A binder for this site on the HTH TFE/IIEalpha-type domain-containing protein from Candidatus Woesearchaeota has to cover greasy helices and aromatic strand residues while living with the lysines, arginines and acids around them. The starting design, a 92-residue minibinder, lays its first and third helices across this mixed surface. All structures and outcomes here are computed, with nothing measured in a lab.

Target: MNETRNMLYRLHEANLISFIRKKDKKKGWYIYYWTFKPKMIKHLIIRLKKDKLAKLKDRLSREKSSHFFICQNKCIRLDFDQAMNFKFKCPECGEIMNQEDNLENIRLIEEEIKNIKDELK

Starting binder: SSSDELREVIRNIKSFIKFLLKELDDLERRIRRRKKKGDDEAEKKEKKVKIIKSKLNQFISELSSPSISVDELEKIVDILEKIIAIMNFLQQ

Modelled complex:
């Protein structure tokens, strides 16, 4: 009933919309033109992308600077220190853990970083 | 928190889309009256209104997904700006 009016008030107070009133030259009636003002939403989107970029850079640094180990059953992924503590045997299945080839993971992370950087330009 | 802020933004966008759908219902009724009076442009405008309503309903569905991405939200916001410009034009 009054939900539409309450929605408009809330949206206007949030600075998401504005309007202007113009008289229709042909008909003599007033017409309302609405403007969507997404500035705060766009700022939030930029912050979220920057947060994701920072997390990807941290993940890339770990992937490049560390060696990871996994058993043939892929039960758990351990770094070198963790794998050494288990004597390179999987704590779940007991199989020998070998160094993972993570070059494709690195390539995918680097590609995603580049894409987000281009979006932020 | 960023999670709460995003949830509030999505709620506000959904509310705005619901408002636009109500405005489009009113606009569609006005266009149909002009069509009955022989306005040659009215049928074209009515088709555009129906396309916009379908797109806005699709956005509500996407925004209701718990897994919506930032990229999807950004695309919706950019398209909403264009839709409002079209809606303002259709009122003329």
């Amino acid at each position: 009933m009054n939900e539409t009016r309450n929605m408009l008030y809330r949206l206007h107070e949030a600075n998401l919309i504005s309007f202007i009133r113009k008289k229709d030259k042909k008909k003599g009636w007033y017409i309302y033109y609405w403007t969507f003002k997404p500035k705060m939403i766009k700022h939030l989107i930029i912050r979220l992308k920057k947060d994701k970029l920072a997390k990807l850079k941290d993940r890339l640094s770990r992937e490049k600077s560390s060696h990871f180990f996994i058993c043939q059953n892929k039960c758990i992924r351990l770094d070198f220190d963790q794998a050494m503590n288990f004597k390179f045997k999987c704590p779940e299945c007991g199989e020998i853990m070998n160094q993972e080839d993570n070059l494709e993971n690195i390539r995918l992370i680097e590609e995603e970083i580049k894409n987000i950087k281009d979006e932020l330009k | 928190s960023s999670s709460d802020e995003l949830r509030e933004v999505i709620r506000n966008i959904k509310s705005f889309i619901k408002f636009l759908l109500k405005e489009l219902d009113d606009l569609e009724r006005r266009i149909r009256r002009r069509k009955k009076k022989g306005d040659d442009e009215a049928e074209k405008k009515e088709k555009k209104v129906k396309i916009i309503k379908s797109k806005l309903n699709q956005f509500i569905s996407e925004l209701s997904s718990p897994s919506i991405s930032v990229d999807e939200l950004e695309k919706i916001v950019d398209i909403l700006e264009k839709i409002i410009a079209i809606m303002n034009f259709l009122q003329q």

Each mutant carries replacements in the binder and is compared with the parent sequence, the best design so far.

## Mutant 1

Phe19Gln with Asn88Val is worth a look, because it is predicted to impair binding. In the parent, Phe19 rests on the target's Thr4, Leu8 and Trp34, while Asn88 hydrogen-bonds to the backbone of that tryptophan. The mutant has no reliable pose, and either lost interaction could be responsible.

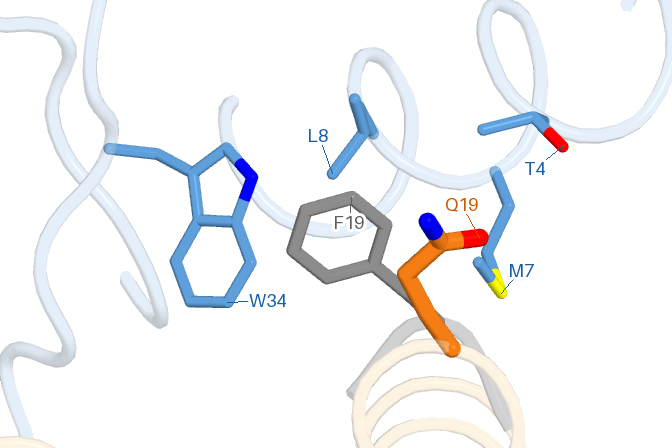
Phe19Gln near target Thr4, Met7, Leu8 and Trp34, with the old side chain gray, the new one orange and target residues blue. Here and below, any dashes link polar atoms that lie close in one sampled model; a bond that most other predictions lack is treated as absent in the text.

## Mutant 2

My guess is that Ile13Trp with Ser15Phe weakens predicted binding. Ile13 sits against the target's Ile41, and Ser15 against its Met7. Two big rings may crowd this face of helix 1, though without a trustworthy pose that remains an inference.

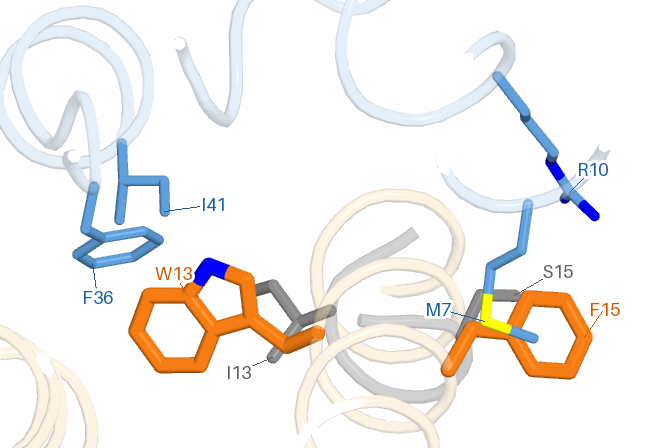
Ser15Phe and Ile13Trp near target Met7, Arg10, Phe36 and Ile41.

## Mutant 3

Together, Glu5Leu, Phe19His and Asn88Asp are likely detrimental to modelled binding. Leucine cannot keep Glu5's salt bridge to target Arg47, histidine is more polar than phenylalanine, and aspartate lacks asparagine's hydrogen-bond donor. No convincing pose emerges to separate these effects.

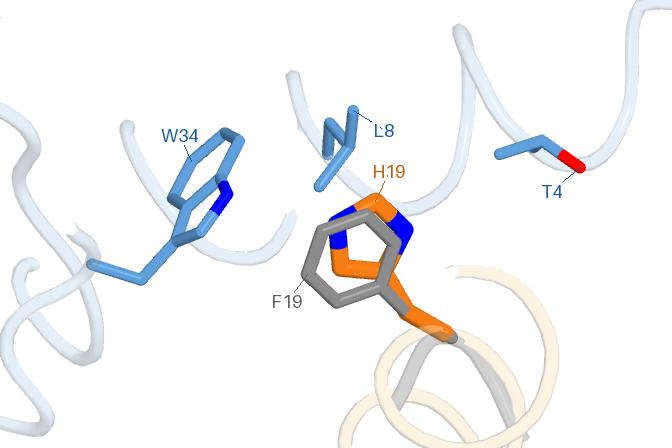
Phe19His, laid onto the parent's pose, near target Thr4, Leu8 and Trp34.

## Mutant 4

Leu6Ile with Ser15Ala is of interest because it doesn't move predicted binding. Position 6 still meets the target's Leu48, and position 15 its Met7, so the serine hydroxyl seems dispensable. The starting design remains the parent.

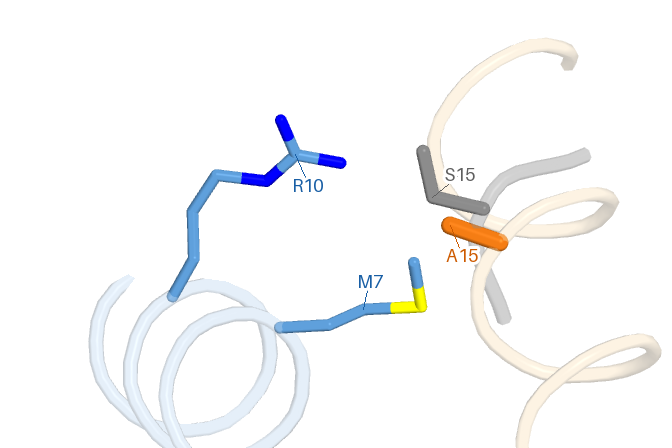
Ser15Ala beside target Met7 and Arg10.

## Mutant 5

I read Ser2Asn with Glu23Asp as greatly strengthening predicted binding. Both old side chains only graze the target. Asn2 now lies against the target's Leu48 and hydrogen-bonds to its Asp51, while Asp23 hydrogen-bonds to its Trp34. The binder's Phe16 and Leu20 also settle onto that tryptophan. Polar anchors far apart on helix 1 may seat it better, though the credit is shared. Both replacements enter the parent.

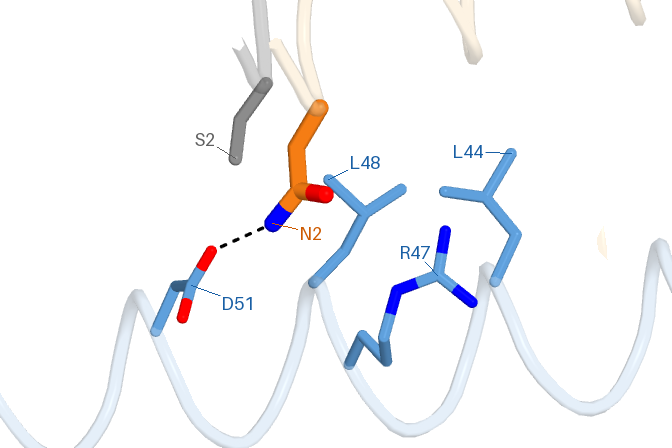
Ser2Asn among target Leu44, Arg47, Leu48 and Asp51.

## Mutant 6

Phe19Met with Asn88Leu is likely very detrimental to computed binding. The binder loses a ring touching the target's Thr4, Leu8, Tyr32 and Trp34, along with the amide that bonds to the Trp34 backbone. Its pose becomes uncertain, as in the earlier mutants that changed both positions.

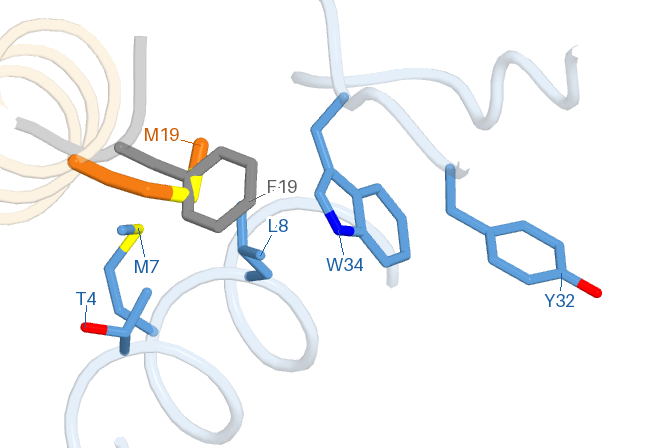
Phe19Met near target Thr4, Met7, Leu8, Tyr32 and Trp34.

## Mutant 7

Glu81Thr with Gln92Glu deserves a look, because it leaves predicted binding about where it was. Threonine gives up a salt bridge to target Lys42 and only brushes the target's Phe36 and Pro38. Position 92 has little contact either way. That salt bridge appears expendable, but the parent stays.

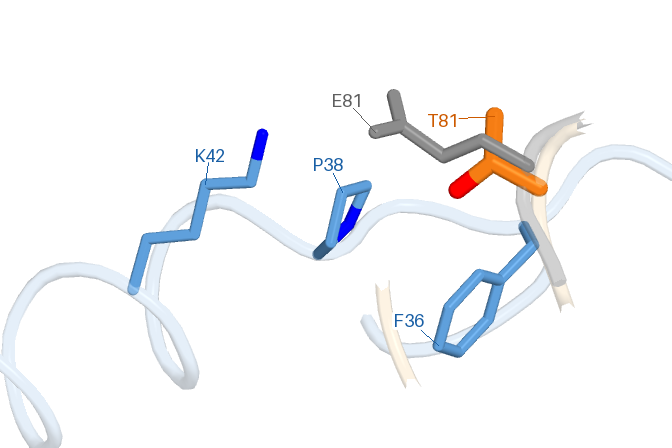
Glu81Thr near target Phe36, Pro38 and Lys42.

## Mutant 8

My guess is that Leu6Val with Arg11Lys leaves modelled binding unchanged. The shorter valine keeps the target's Leu48 but lets go of its Leu44. Lys11 makes no lasting contact, whereas Arg11 sits against the like-charged target Arg10. Both positions seem tolerant of conservative changes, and neither replacement is kept.

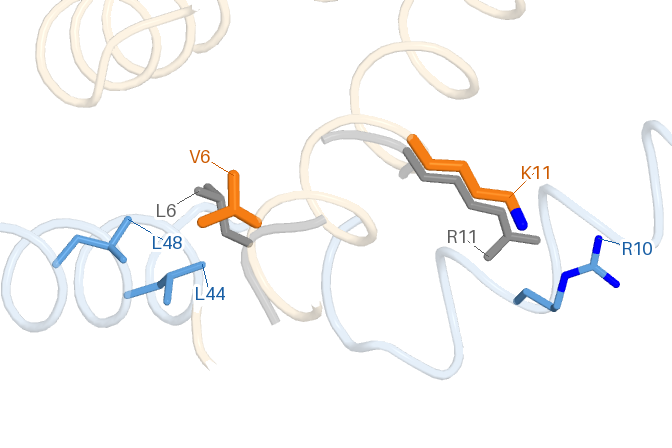
Leu6Val and Arg11Lys near target Arg10, Leu44 and Leu48.

## Mutant 9

Phe19Tyr with Val70Ile is likely neutral for predicted binding. Tyrosine trades the target's Tyr32 and Trp34 for its Met7 and Leu11, and hydrogen-bonds to the backbone of target Glu3 and Thr4. Ile70 keeps target Leu48 and Lys49 but loses Ile45. The new hydrogen bonds bring no net gain, and the parent stands.

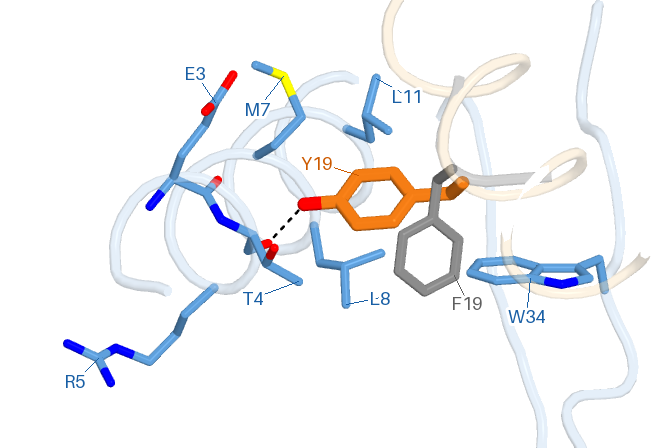
Phe19Tyr among target Glu3, Thr4, Arg5, Met7, Leu8, Leu11 and Trp34.

## Mutant 10

The trio Asp71Ser, Leu80Met and Glu81Phe merits attention because it sharply impairs predicted binding. In the parent, Asp71 lies near the like-charged target Glu119, while Leu80 and Glu81 flank target Phe36. The mutant cannot be placed reliably. Since Thr81 is tolerated without a salt bridge, crowding around Phe36 is a more plausible cause, though untested.

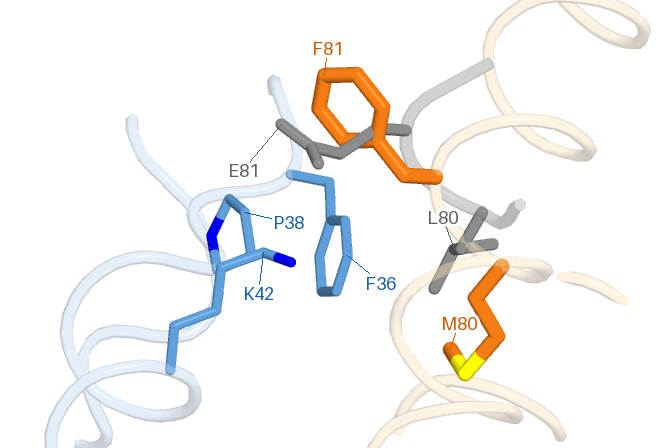
Glu81Phe and Leu80Met near target Phe36, Pro38 and Lys42.

## Mutant 11

I take Ile13Leu with Gln91Ala to strengthen predicted binding. Leucine keeps the target's Ile41 and also reaches its Phe36, perhaps because it branches farther from the backbone. Alanine gives up target Ile31 but still touches Tyr33. Both replacements favor helix formation, which may also help, and both join the parent.

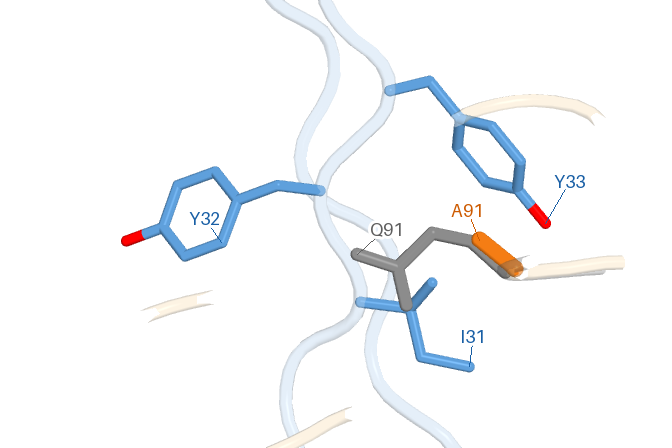
Gln91Ala beside target Ile31, Tyr32 and Tyr33.

## Mutant 12

Asn12Tyr with Glu74Phe is likely, relative to the parent, highly detrimental to predicted binding. Tyr12 extends from the target's Leu11 to its Met7 and Arg10. Phe74 spreads over target Lys42, Ile45 and Ile46 but forfeits the salt bridge to Lys49. Meanwhile, the binder's Asn2 loses its hydrogen bonds to target Arg47 and Asp51. The added bulk may shift the binder off its polar anchors.

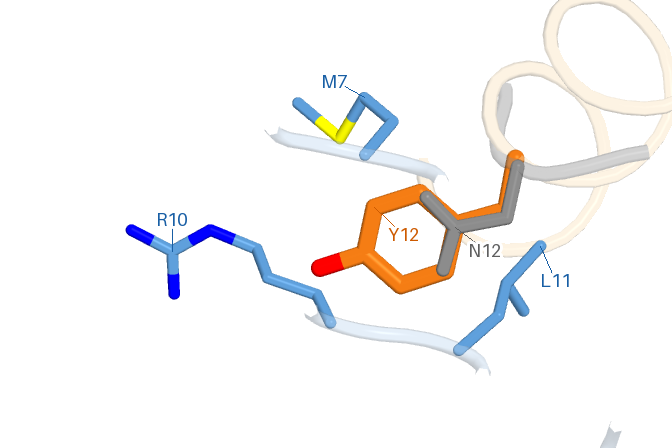
Asn12Tyr near target Met7, Arg10 and Leu11, with the old binder laid onto the new pose.

## Mutant 13

Phe19Met with Met87Ile is worth a look, because it hardly moves computed binding. Met19 nestles against the target's Met7, Leu8 and Leu11, while position 87 still just skims target Trp34. The parent stays, but position 19 evidently needs no ring. That casts suspicion on Asn88Leu in mutant 6, although the parent has changed since.

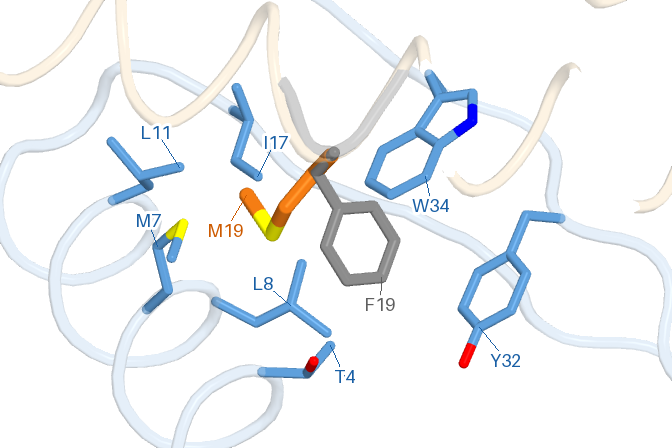
Phe19Met among target Thr4, Met7, Leu8, Leu11, Ile17, Tyr32 and Trp34.

## Mutant 14

My guess is that Val9Met with Glu74Leu weakens modelled binding. Met9 touches the same target residues as valine, Ile41 and Leu44. Leu74 meets target Lys42 and Ile45, but the binder's Asp71 takes over the salt bridge to Lys49, and Asn2 loses its bond to target Arg47. Both mutants lacking Glu74 fare worse, suggesting that this acid helps position the binder.

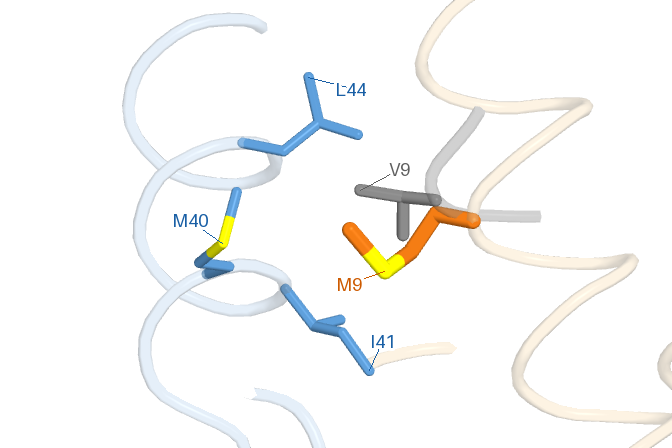
Val9Met beside target Met40, Ile41 and Leu44.

## Mutant 15

Arg33Phe with Asp71His is likely neutral for predicted binding. Phe33 keeps the target's Trp29 and adds its Lys27, while His71 turns a like-charge encounter with target Glu119 into a hydrogen bond. These contacts look favorable and don't explain the flat result. Neither replacement is kept.

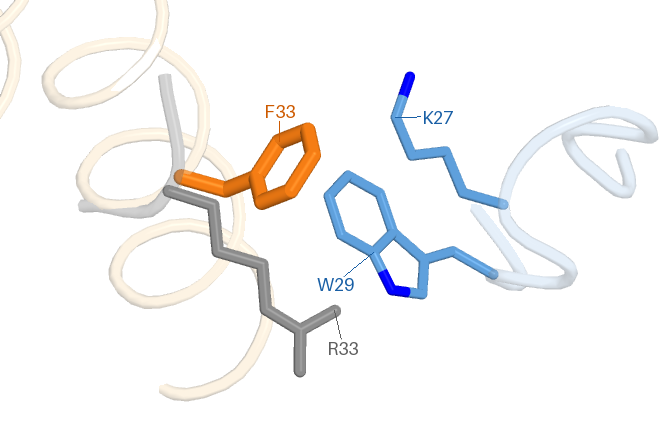
Arg33Phe beside target Lys27 and Trp29.

## Mutant 16

Glu5Met with Phe16Leu is instructive because it impairs predicted binding. Met5 still touches the target's Leu44 and Arg47 but cannot form a salt bridge. Leu16 keeps target Leu11, Ile17 and Phe36 while falling short of Trp34. Either the missing charge or the missing ring could account for the decline.

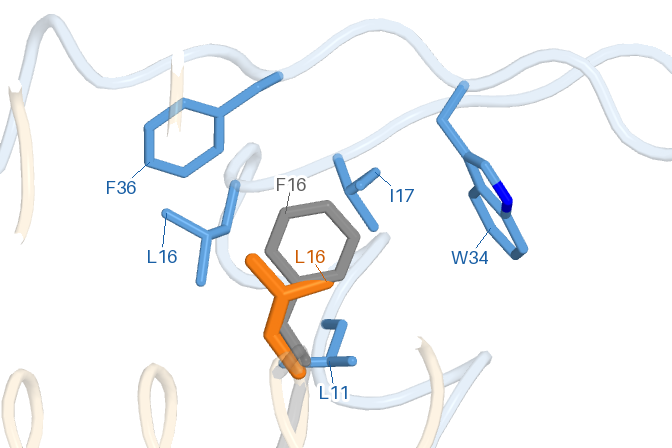
Phe16Leu among target Leu11, Leu16, Ile17, Trp34 and Phe36.

## Mutant 17

I read Leu20Glu with Arg30Asn as greatly weakening predicted binding. Leu20 covers the target's Trp34, and Arg30 lies along its Trp29 and Ile31. Neither new side chain holds any steady contact. Glutamate is probably too polar for its spot, and asparagine too short to match arginine's reach.

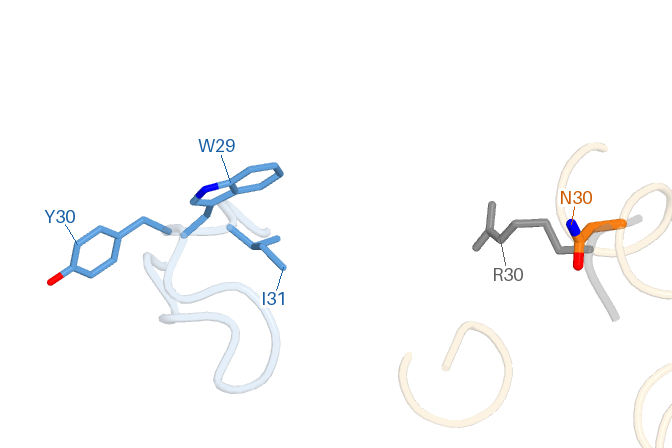
Arg30Asn near target Trp29, Tyr30 and Ile31.

## Mutant 18

Ser15Met, Phe19Leu and Asp71Asn together are likely beneficial for predicted binding. Met15 reaches beyond the target's Met7 to its Arg10 and Leu11. Leu19 sits on target Thr4, Met7 and Leu8, leaving Tyr32 and Trp34, and the binder's Asp23 gains packing against that tryptophan. Asn71 hydrogen-bonds to target Glu119, though His71 does so without a net gain. The aliphatic pair may fit the target's first helix better, but no replacement is isolated. All three are kept.

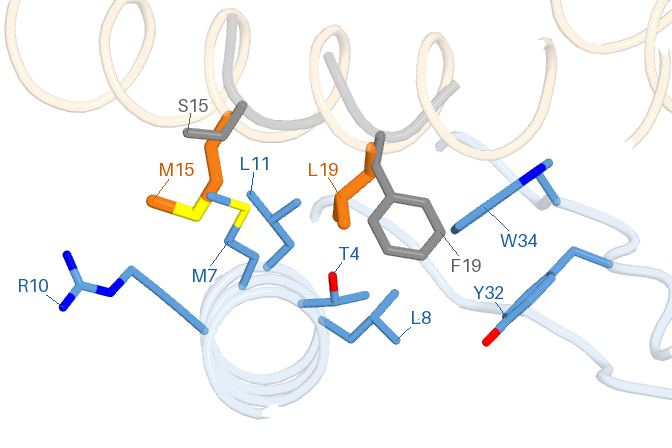
Phe19Leu and Ser15Met among target Thr4, Met7, Leu8, Arg10, Leu11, Tyr32 and Trp34.

## What the predictions favor

Mutant 18 is the best design overall, with a confidently modelled interface and far better predicted binding than the start. It carries Ser2Asn, Ile13Leu, Ser15Met, Phe19Leu, Glu23Asp, Asp71Asn and Gln91Ala.

Final binder: SNSDELREVIRNLKMFIKLLLKDLDDLERRIRRRKKKGDDEAEKKEKKVKIIKSKLNQFISELSSPSISVNELEKIVDILEKIIAIMNFLAQ

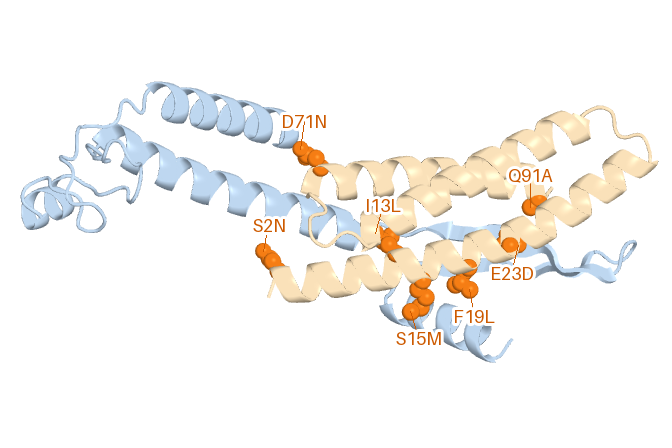
The final complex, with the target pale blue, the binder pale orange and side chains that differ from the start as orange spheres.

Because replacements come in groups, advice on any one position is an inference. The predictions favor a hydrophobic core, with the binder's Leu13, Phe16 and Leu20 covering the target's Ile41, Phe36 and Trp34. Aliphatic side chains at binder positions 15 and 19 suit the target's first helix, although 19 accepts several shapes. On helix 3, Val70, Leu73, Val77, Leu80 and Ile84 extend the greasy surface from target Ile45 to Trp34.

Around that core, the predictions favor well-placed polar groups: binder Asn2 by target Arg47 and Asp51, Asp23 at the target's Trp34, and Asn88 at the same residue's backbone. Acids at binder positions 5 and 74 pair with target Arg47 and Lys49, a neutral amide at 71 suits target Glu119, and a long side chain at 30 reaches target Trp29.

The changes to avoid are those found in mutants with weaker predicted binding: replacing Asn88, making 5 or 74 greasy, shrinking Phe16 or Arg30, putting a charge at 20, and adding large rings at 12, 13, 15 or 81.